The binder covers a surface of a WYL domain-containing protein from Methylobacteriaceae that consists mainly of strands and loops, where arginines lie among aromatic and aliphatic side chains.

Target sequence: MGFRRFHPGDGPSSRSRRAPAPASDGGVRSVWRTLPLEGRFEVVYEDARGAWTTRTLDARELRLGPGRTLLGGIDRAHGLYRGLRADRIRRLTEPASGTRIETGILDWLLVHAEAQRKARSARIPRRAA

Starting design, a 63-residue minibinder: MAKKFKFLSLRKIRLFKRIQQIQRAIWKANGGRYSPETERLFQRIRRENFTEDEKADFYEYMN

All structures and outcomes described here are computational predictions, untested by experiment.

Initially, binder Trp27 in helix 2 and Tyr34 in the following loop rest on the target segment from Ile74 to Gly79. Helix 3 reaches target Arg60, Arg63 and Tyr81, while helix 4 runs past target Trp32, Arg68 and Arg85. Each round applies substitutions to the best design so far, called the baseline, and is compared with it.

## Round 1

With Gln23Ala, Glu60Met and Asn63Ile, the binder is predicted to bind far more weakly. In the baseline, Glu60 in helix 4 forms salt bridges with target Arg68 and Arg85, whereas Gln23 and Asn63 only graze the surface. Methionine cannot pair with those charges, but the variant has no reliable modelled placement, so the cause is uncertain.

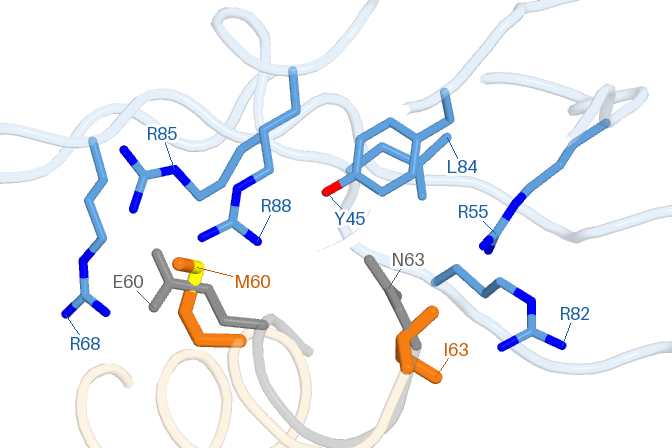
Glu60Met and Asn63Ile, overlaid on the baseline pose near target Tyr45, Arg68 and Arg85, with old side chains gray, new ones orange and target residues blue. Throughout, dashed lines are the polar contacts of just the one model drawn; the description keeps to bonds found in a majority of the models.

## Round 2

Predicted affinity is much lower for Arg24Ile, Asp53Gly and Glu60Ser. Helix 4 gives up both Glu60 and Asp53, which hydrogen-bonds to target Ser30 and Trp32, and glycine may also loosen the helix. The binding position is too uncertain to assign new contacts.

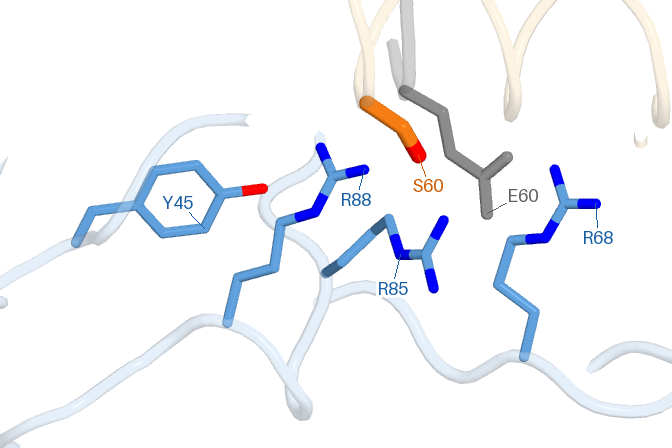
Glu60Ser beside target Arg68, Arg85 and Arg88.

## Round 3

Gly32Leu, Glu52Pro and Met62Leu together underperform severely in silico. Pro52 in helix 4 still touches target Trp32 but lacks the glutamate's salt bridge to target Arg63. Binder Tyr34 and Arg46 also lose hold of target Gly79 and Tyr81, respectively. Replacing the flexible Gly32 may distort the loop that carries Tyr34.

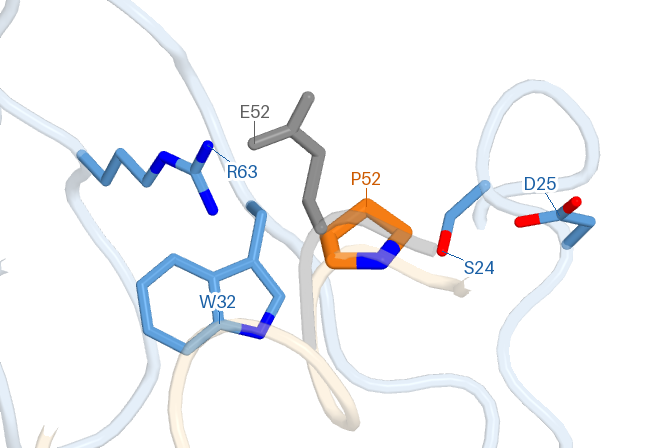
Glu52Pro with target Trp32 and Arg63.

## Round 4

The combination of Gln20Phe, Gln43His and Ala56Met is predicted to be highly damaging. His43 in helix 3 stays against target Tyr81 but drops the hydrogen bond to target Arg63. Met56 extends beyond target Trp32 to Arg63 and Leu70, while neighbouring binder Asp57 loses its salt bridge to target Arg68. The added bulk may disturb the polar pairings around it.

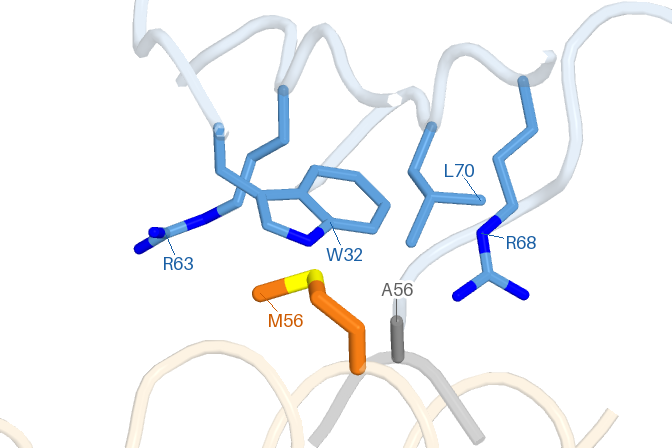
Ala56Met among target Trp32, Arg63, Arg68 and Leu70.

## Round 5

A variant carrying Tyr34Arg, Asp53His and Glu60Ile is far inferior by the score. It removes the ring lying on target Ile74 and Gly79, along with acidic groups on helix 4. No dependable complex emerges, although a more positive binder plausibly suits this arginine-rich surface poorly.

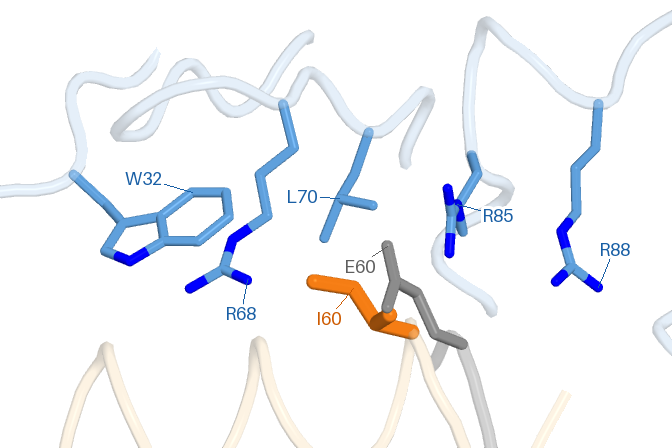
Glu60Ile near target Arg68, Leu70 and Arg85.

## Round 6

Met1Lys, Glu39Gln and Glu60Gln lower predicted affinity sharply. In helix 3, the salt bridge from Glu39 to target Arg60 fades to a glancing contact. As the binder shifts, Gln60 meets target Trp32 and Leu70 and hydrogen-bonds to target Arg68, without salt bridges. Binder position 1 lies outside the interface, so lost charge pairing is a likely contributor.

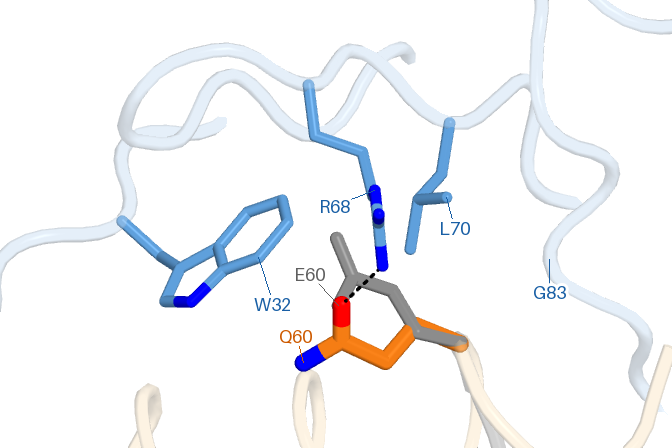
Glu60Gln near target Trp32, Arg68 and Leu70, with the old binder overlaid on the new pose.

## Round 7

The design with Arg46Glu, Glu52Arg and Glu60Ser is predicted to bind more weakly. Glu46 leaves target Tyr81, and Ser60 only brushes target Arg68 and Leu70. Arg52 trades the salt bridge with target Arg63 for a hydrogen bond to the backbone of target Trp32. The repositioned binder gains packing elsewhere, apparently too little to compensate.

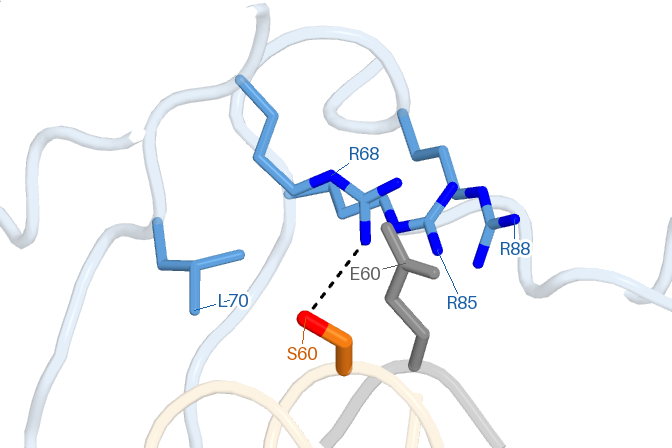
Glu60Ser with target Arg68, Leu70, Arg85 and Arg88.

## Round 8

Gln43Leu, Glu52Gly and Glu60Gln are predicted to be strongly damaging as a set. Baseline Gln43 and Glu52 both engage target Arg63 through polar groups that leucine and glycine lack, and Gln60 removes further negative charge. The variant cannot be placed with confidence, leaving its contacts unknown.

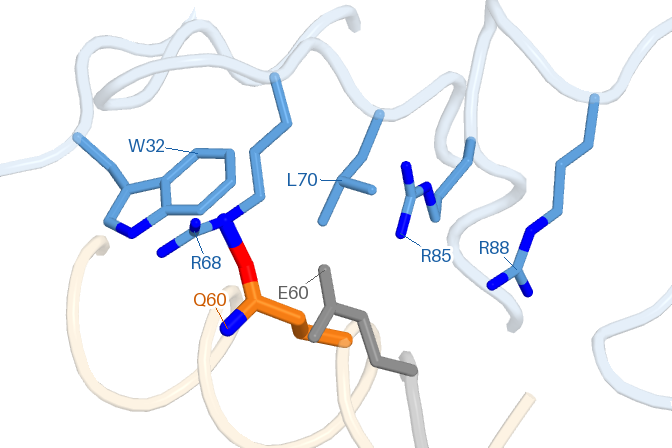
Glu60Gln beside target Trp32, Arg68 and Arg85.

## Round 9

With Lys4Asn, Gln23Met and Arg24Glu, the binder is predicted to bind more tightly, and all three substitutions are carried forward. In helix 2, Arg24 scarcely reaches target His78, whereas Glu24 lies against it and forms a hydrogen bond. Asn4 is away from the interface and Met23 remains peripheral, making Glu24 the likeliest contributor, though it is not tested alone. The binder backbone also gains hydrogen bonds from Gly32 to target Arg76 and from Met62 to target Arg82, while Gln43 loses its bond to target Arg63.

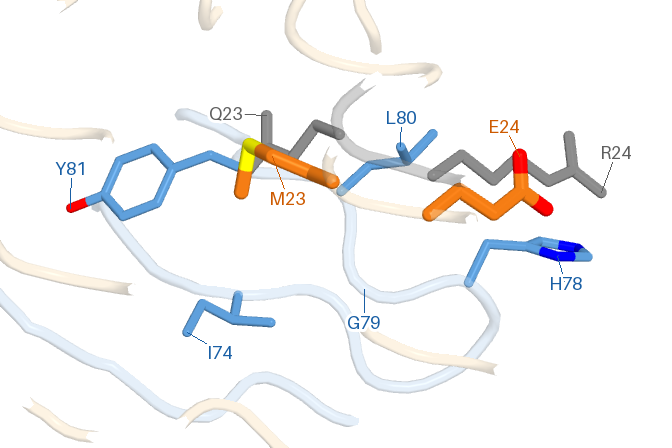
Arg24Glu and Gln23Met near target His78, Gly79, Leu80 and Tyr81.

## Round 10

Lys55Arg, Glu60Val and Asn63Tyr underperform the new baseline in silico. Arg55 leaves a positive charge close to target Arg63, and Val60 forfeits salt bridges that in this baseline reach target Arg68, Arg85 and Arg88. At the binder's C terminus, Tyr63 leans on target Arg82 in place of hydrogen bonds to target Tyr45 and Gly83. The binder shifts, perhaps because this end is less firmly anchored.

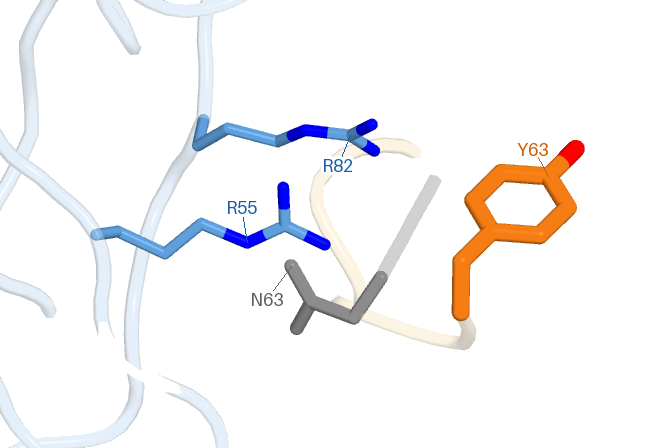
Asn63Tyr near target Arg55 and Arg82, with the old binder overlaid on the new pose.

## Round 11

Predicted affinity is lower with Ile13Val, Trp27Phe and Tyr34Leu. Phe27 remains on target His78 and Gly79 but no longer covers target Ile74 or Arg76. Leu34 touches target Ile74 yet cannot reproduce the tyrosine's hydrogen bond to the target Gly79 backbone. Binder position 13 makes no lasting contact, so a looser grip on this target loop is a reasonable explanation.

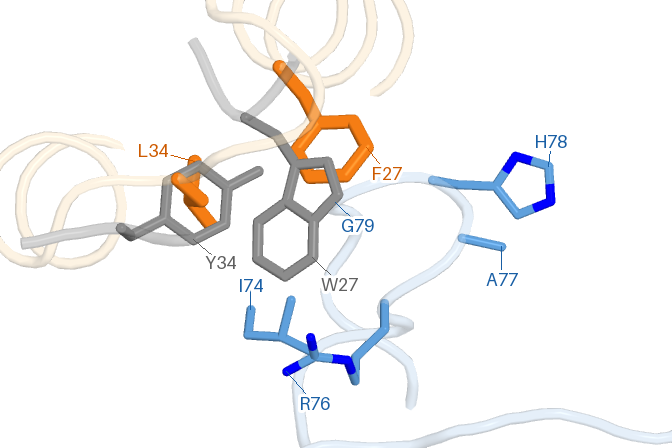
Trp27Phe and Tyr34Leu against target Ile74 and Arg76 to Gly79.

## Round 12

Met23Asn, Trp27Met and Glu60Gln give a design that is markedly inferior by the score. Of the tryptophan's broad footprint, Met27 retains only target Gly79. The binder moves, Asn23 meets target Leu80, and Glu24 leaves target His78. Gln60 again replaces salt bridges with a hydrogen bond to target Arg68, so both ends of the interface may suffer.

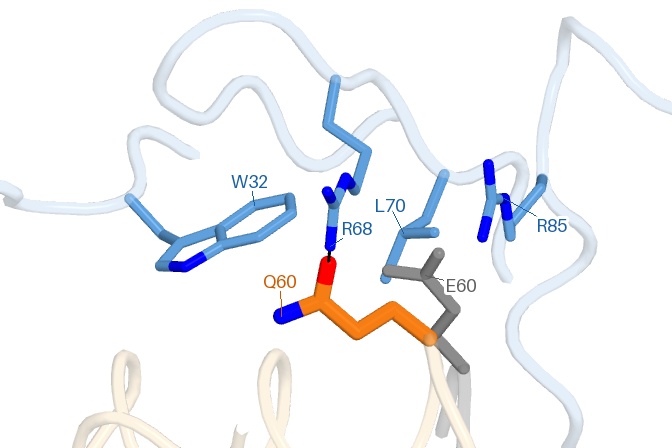
Glu60Gln near target Trp32, Arg68 and Leu70, with the old binder superposed on the new pose.

## Round 13

Much weaker binding is predicted for Gln20Ile, Trp27Asn and Glu60Thr. Baseline Gln20 in helix 2 rests on target Leu80 and hydrogen-bonds to the target Tyr81 backbone. Its amide is removed together with the Trp27 ring and the Glu60 charge. Without a trustworthy complex, the resulting contacts cannot be described.

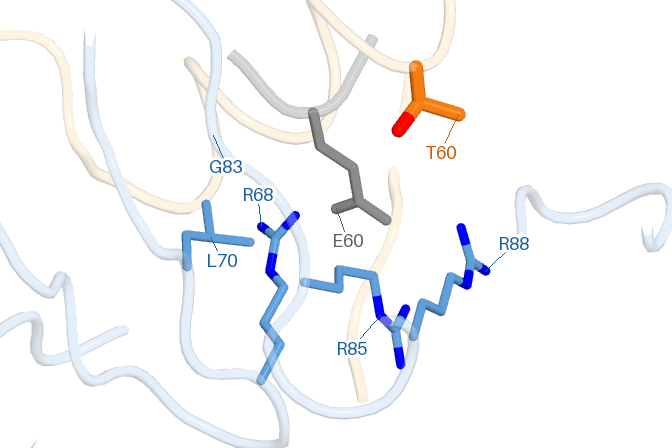
Glu60Thr, overlaid on the baseline pose near target Arg68, Arg85 and Arg88.

## Round 14

Tyr34Pro, Glu39Leu and Met62His underperform by a wide margin in silico. Pro34 disengages from target Ile74 and Gly79, and Leu39 cannot form the salt bridge to target Arg60. The binder shifts, and the backbone bond from its residue 62 to target Arg82 disappears. Proline may additionally force an unsuitable shape on the binder loop.

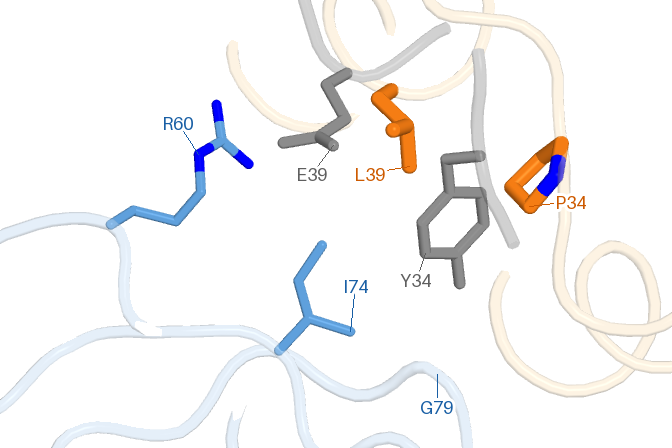
Tyr34Pro and Glu39Leu with target Arg60, Ile74 and Gly79.

## Round 15

Introducing Gln20Met, Met23Trp and Asn63Phe leaves predicted affinity far lower. Each new side chain finds a surface: Met20 on target Leu80, Trp23 on target Tyr81, and Phe63 on target Tyr45, Arg82 and Leu84. However, hydrogen bonds from binder positions 20, 24, 62 and 63 are lost, suggesting that hydrophobic bulk does not make up for this polar network as a whole.

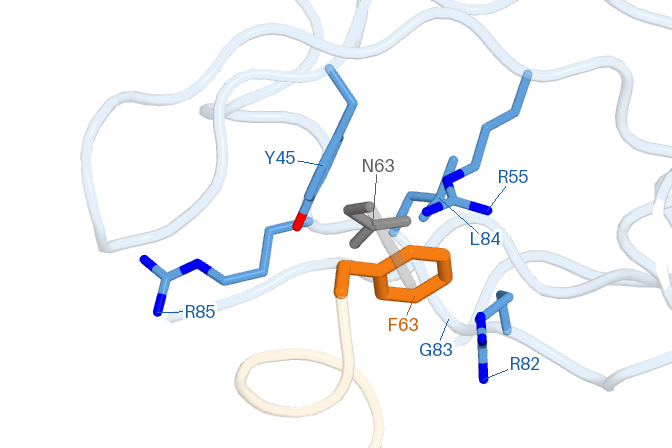
Asn63Phe among target Tyr45, Arg82 and Leu84.

## Round 16

Met23Phe, Ala56Ser and Glu60Gln are predicted to be tolerated, with no clear change, and the baseline is retained. Phe23 has no persistent partner, and Gln60 hydrogen-bonds to target Arg68 while touching target Leu70. Ser56 keeps the contact with target Trp32 and adds a hydrogen bond to target Arg63. Binder Asp53 now bonds to the backbone of target Val31 and Trp32. These gains may offset the lost salt bridges.

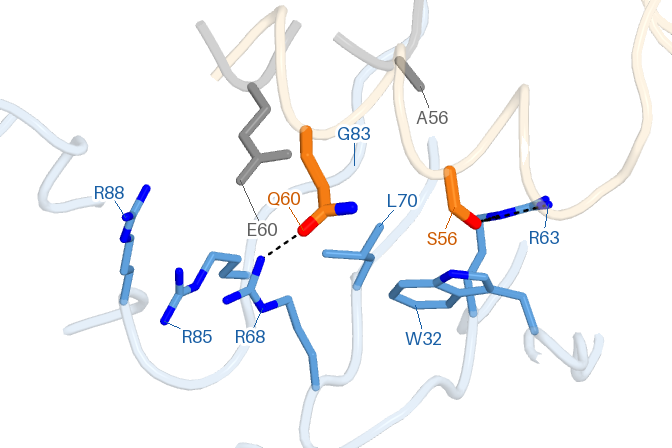
Glu60Gln and Ala56Ser with target Trp32, Arg63, Arg68 and Leu70.

## Round 17

Predicted affinity is essentially unchanged by Trp27Phe, Tyr34His and Met62Phe, which are not carried forward. Phe27 makes the same contacts as in round 11, but His34, unlike leucine, preserves the hydrogen bond to the target Gly79 backbone. That may account for the milder outcome, although the other substitutions differ and the binder moves. Phe62 makes no stable contact.

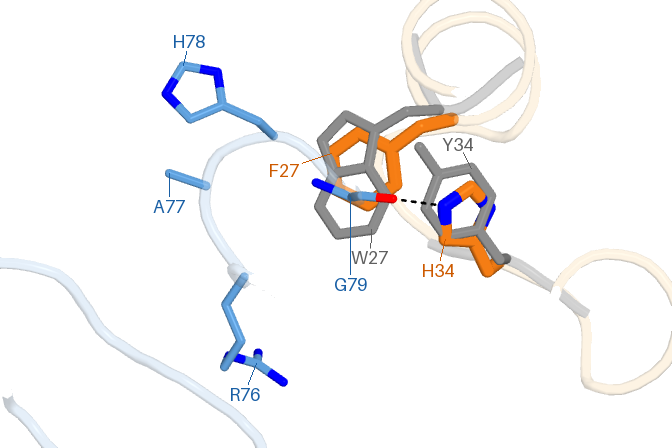
Trp27Phe and Tyr34His near target Arg76 to Gly79, with the old binder overlaid on the new pose.

## Round 18

The Trp27Arg, Lys55Met and Glu60Arg variant is greatly inferior by the score. Met55 removes a like charge near target Arg63, but arginines replace both the ring on the target loop and a glutamate facing target Arg68, Arg85 and Arg88. Repulsion is plausible, though no well-defined complex is available to show it.

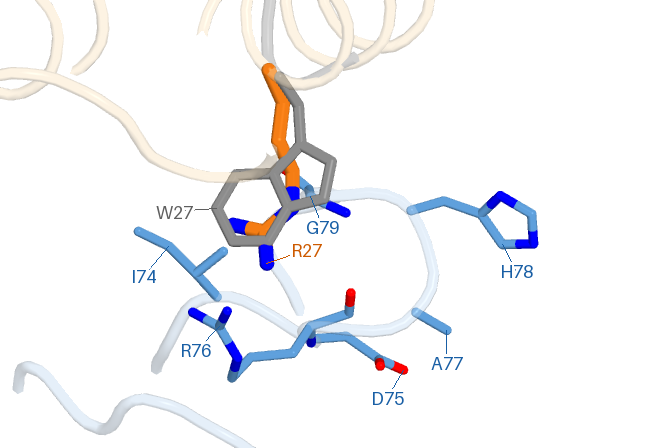
Trp27Arg, overlaid on the baseline pose beside target Ile74 to Gly79.

## Round 19

Trp27Tyr, Asp53Glu and Asn63Gln outperform the baseline in silico and are adopted. Tyr27 keeps aromatic packing against target Arg76, His78 and Gly79 and adds a hydrogen bond to the target Arg76 backbone. Glu53 and Gln63 lose their predecessors' hydrogen bonds and only skim the target. The contacts therefore point toward tyrosine as the source of the gain, but no variant isolates it.

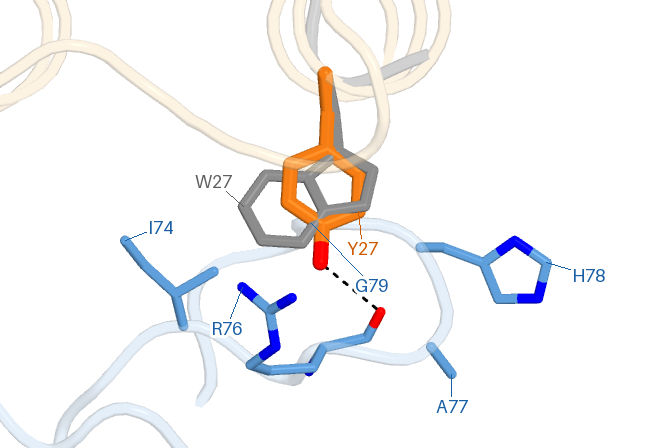
Trp27Tyr against target Arg76, His78 and Gly79.

## Resulting design and target preferences

The best design overall comes from round 19. It carries Lys4Asn, Gln23Met, Arg24Glu, Trp27Tyr, Asp53Glu and Asn63Gln, has a confidently modelled interface, and is predicted to bind more tightly than the starting design.

Final sequence: MAKNFKFLSLRKIRLFKRIQQIMEAIYKANGGRYSPETERLFQRIRRENFTEEEKADFYEYMQ

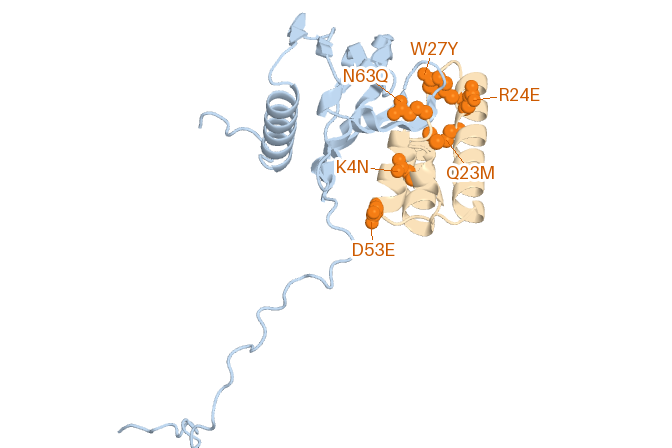
The final complex, with the target pale blue, the binder pale orange and side chains that differ from the start shown as orange spheres.

Because substitutions are tested in groups, preferences at single positions remain inferences. Around target Ile74 to Gly79, the predictions favor rings that also form hydrogen bonds: tyrosine at binder position 27, and tyrosine or possibly histidine at 34. Binder Glu24 and Gly32 support this patch, while Gln20, Arg46 and Tyr59 cover the adjoining target strand from Leu80 to Gly83.

Opposite the target's arginines, the predictions favor acidic side chains at binder positions 39, 52, 57 and 60. Every variant lacking Glu60 fares worse, except one in which glutamine is accompanied by Ser56 and Phe23. A small residue at binder position 56 appears to suit target Trp32, whereas the hydrogen bonds at binder positions 53 and 63 seem dispensable. The predictions disfavor combinations that strip acidic contacts or add positive charge, remove the rings at binder positions 27 and 34, introduce proline at the interface, or trade polar contacts broadly for hydrophobic bulk.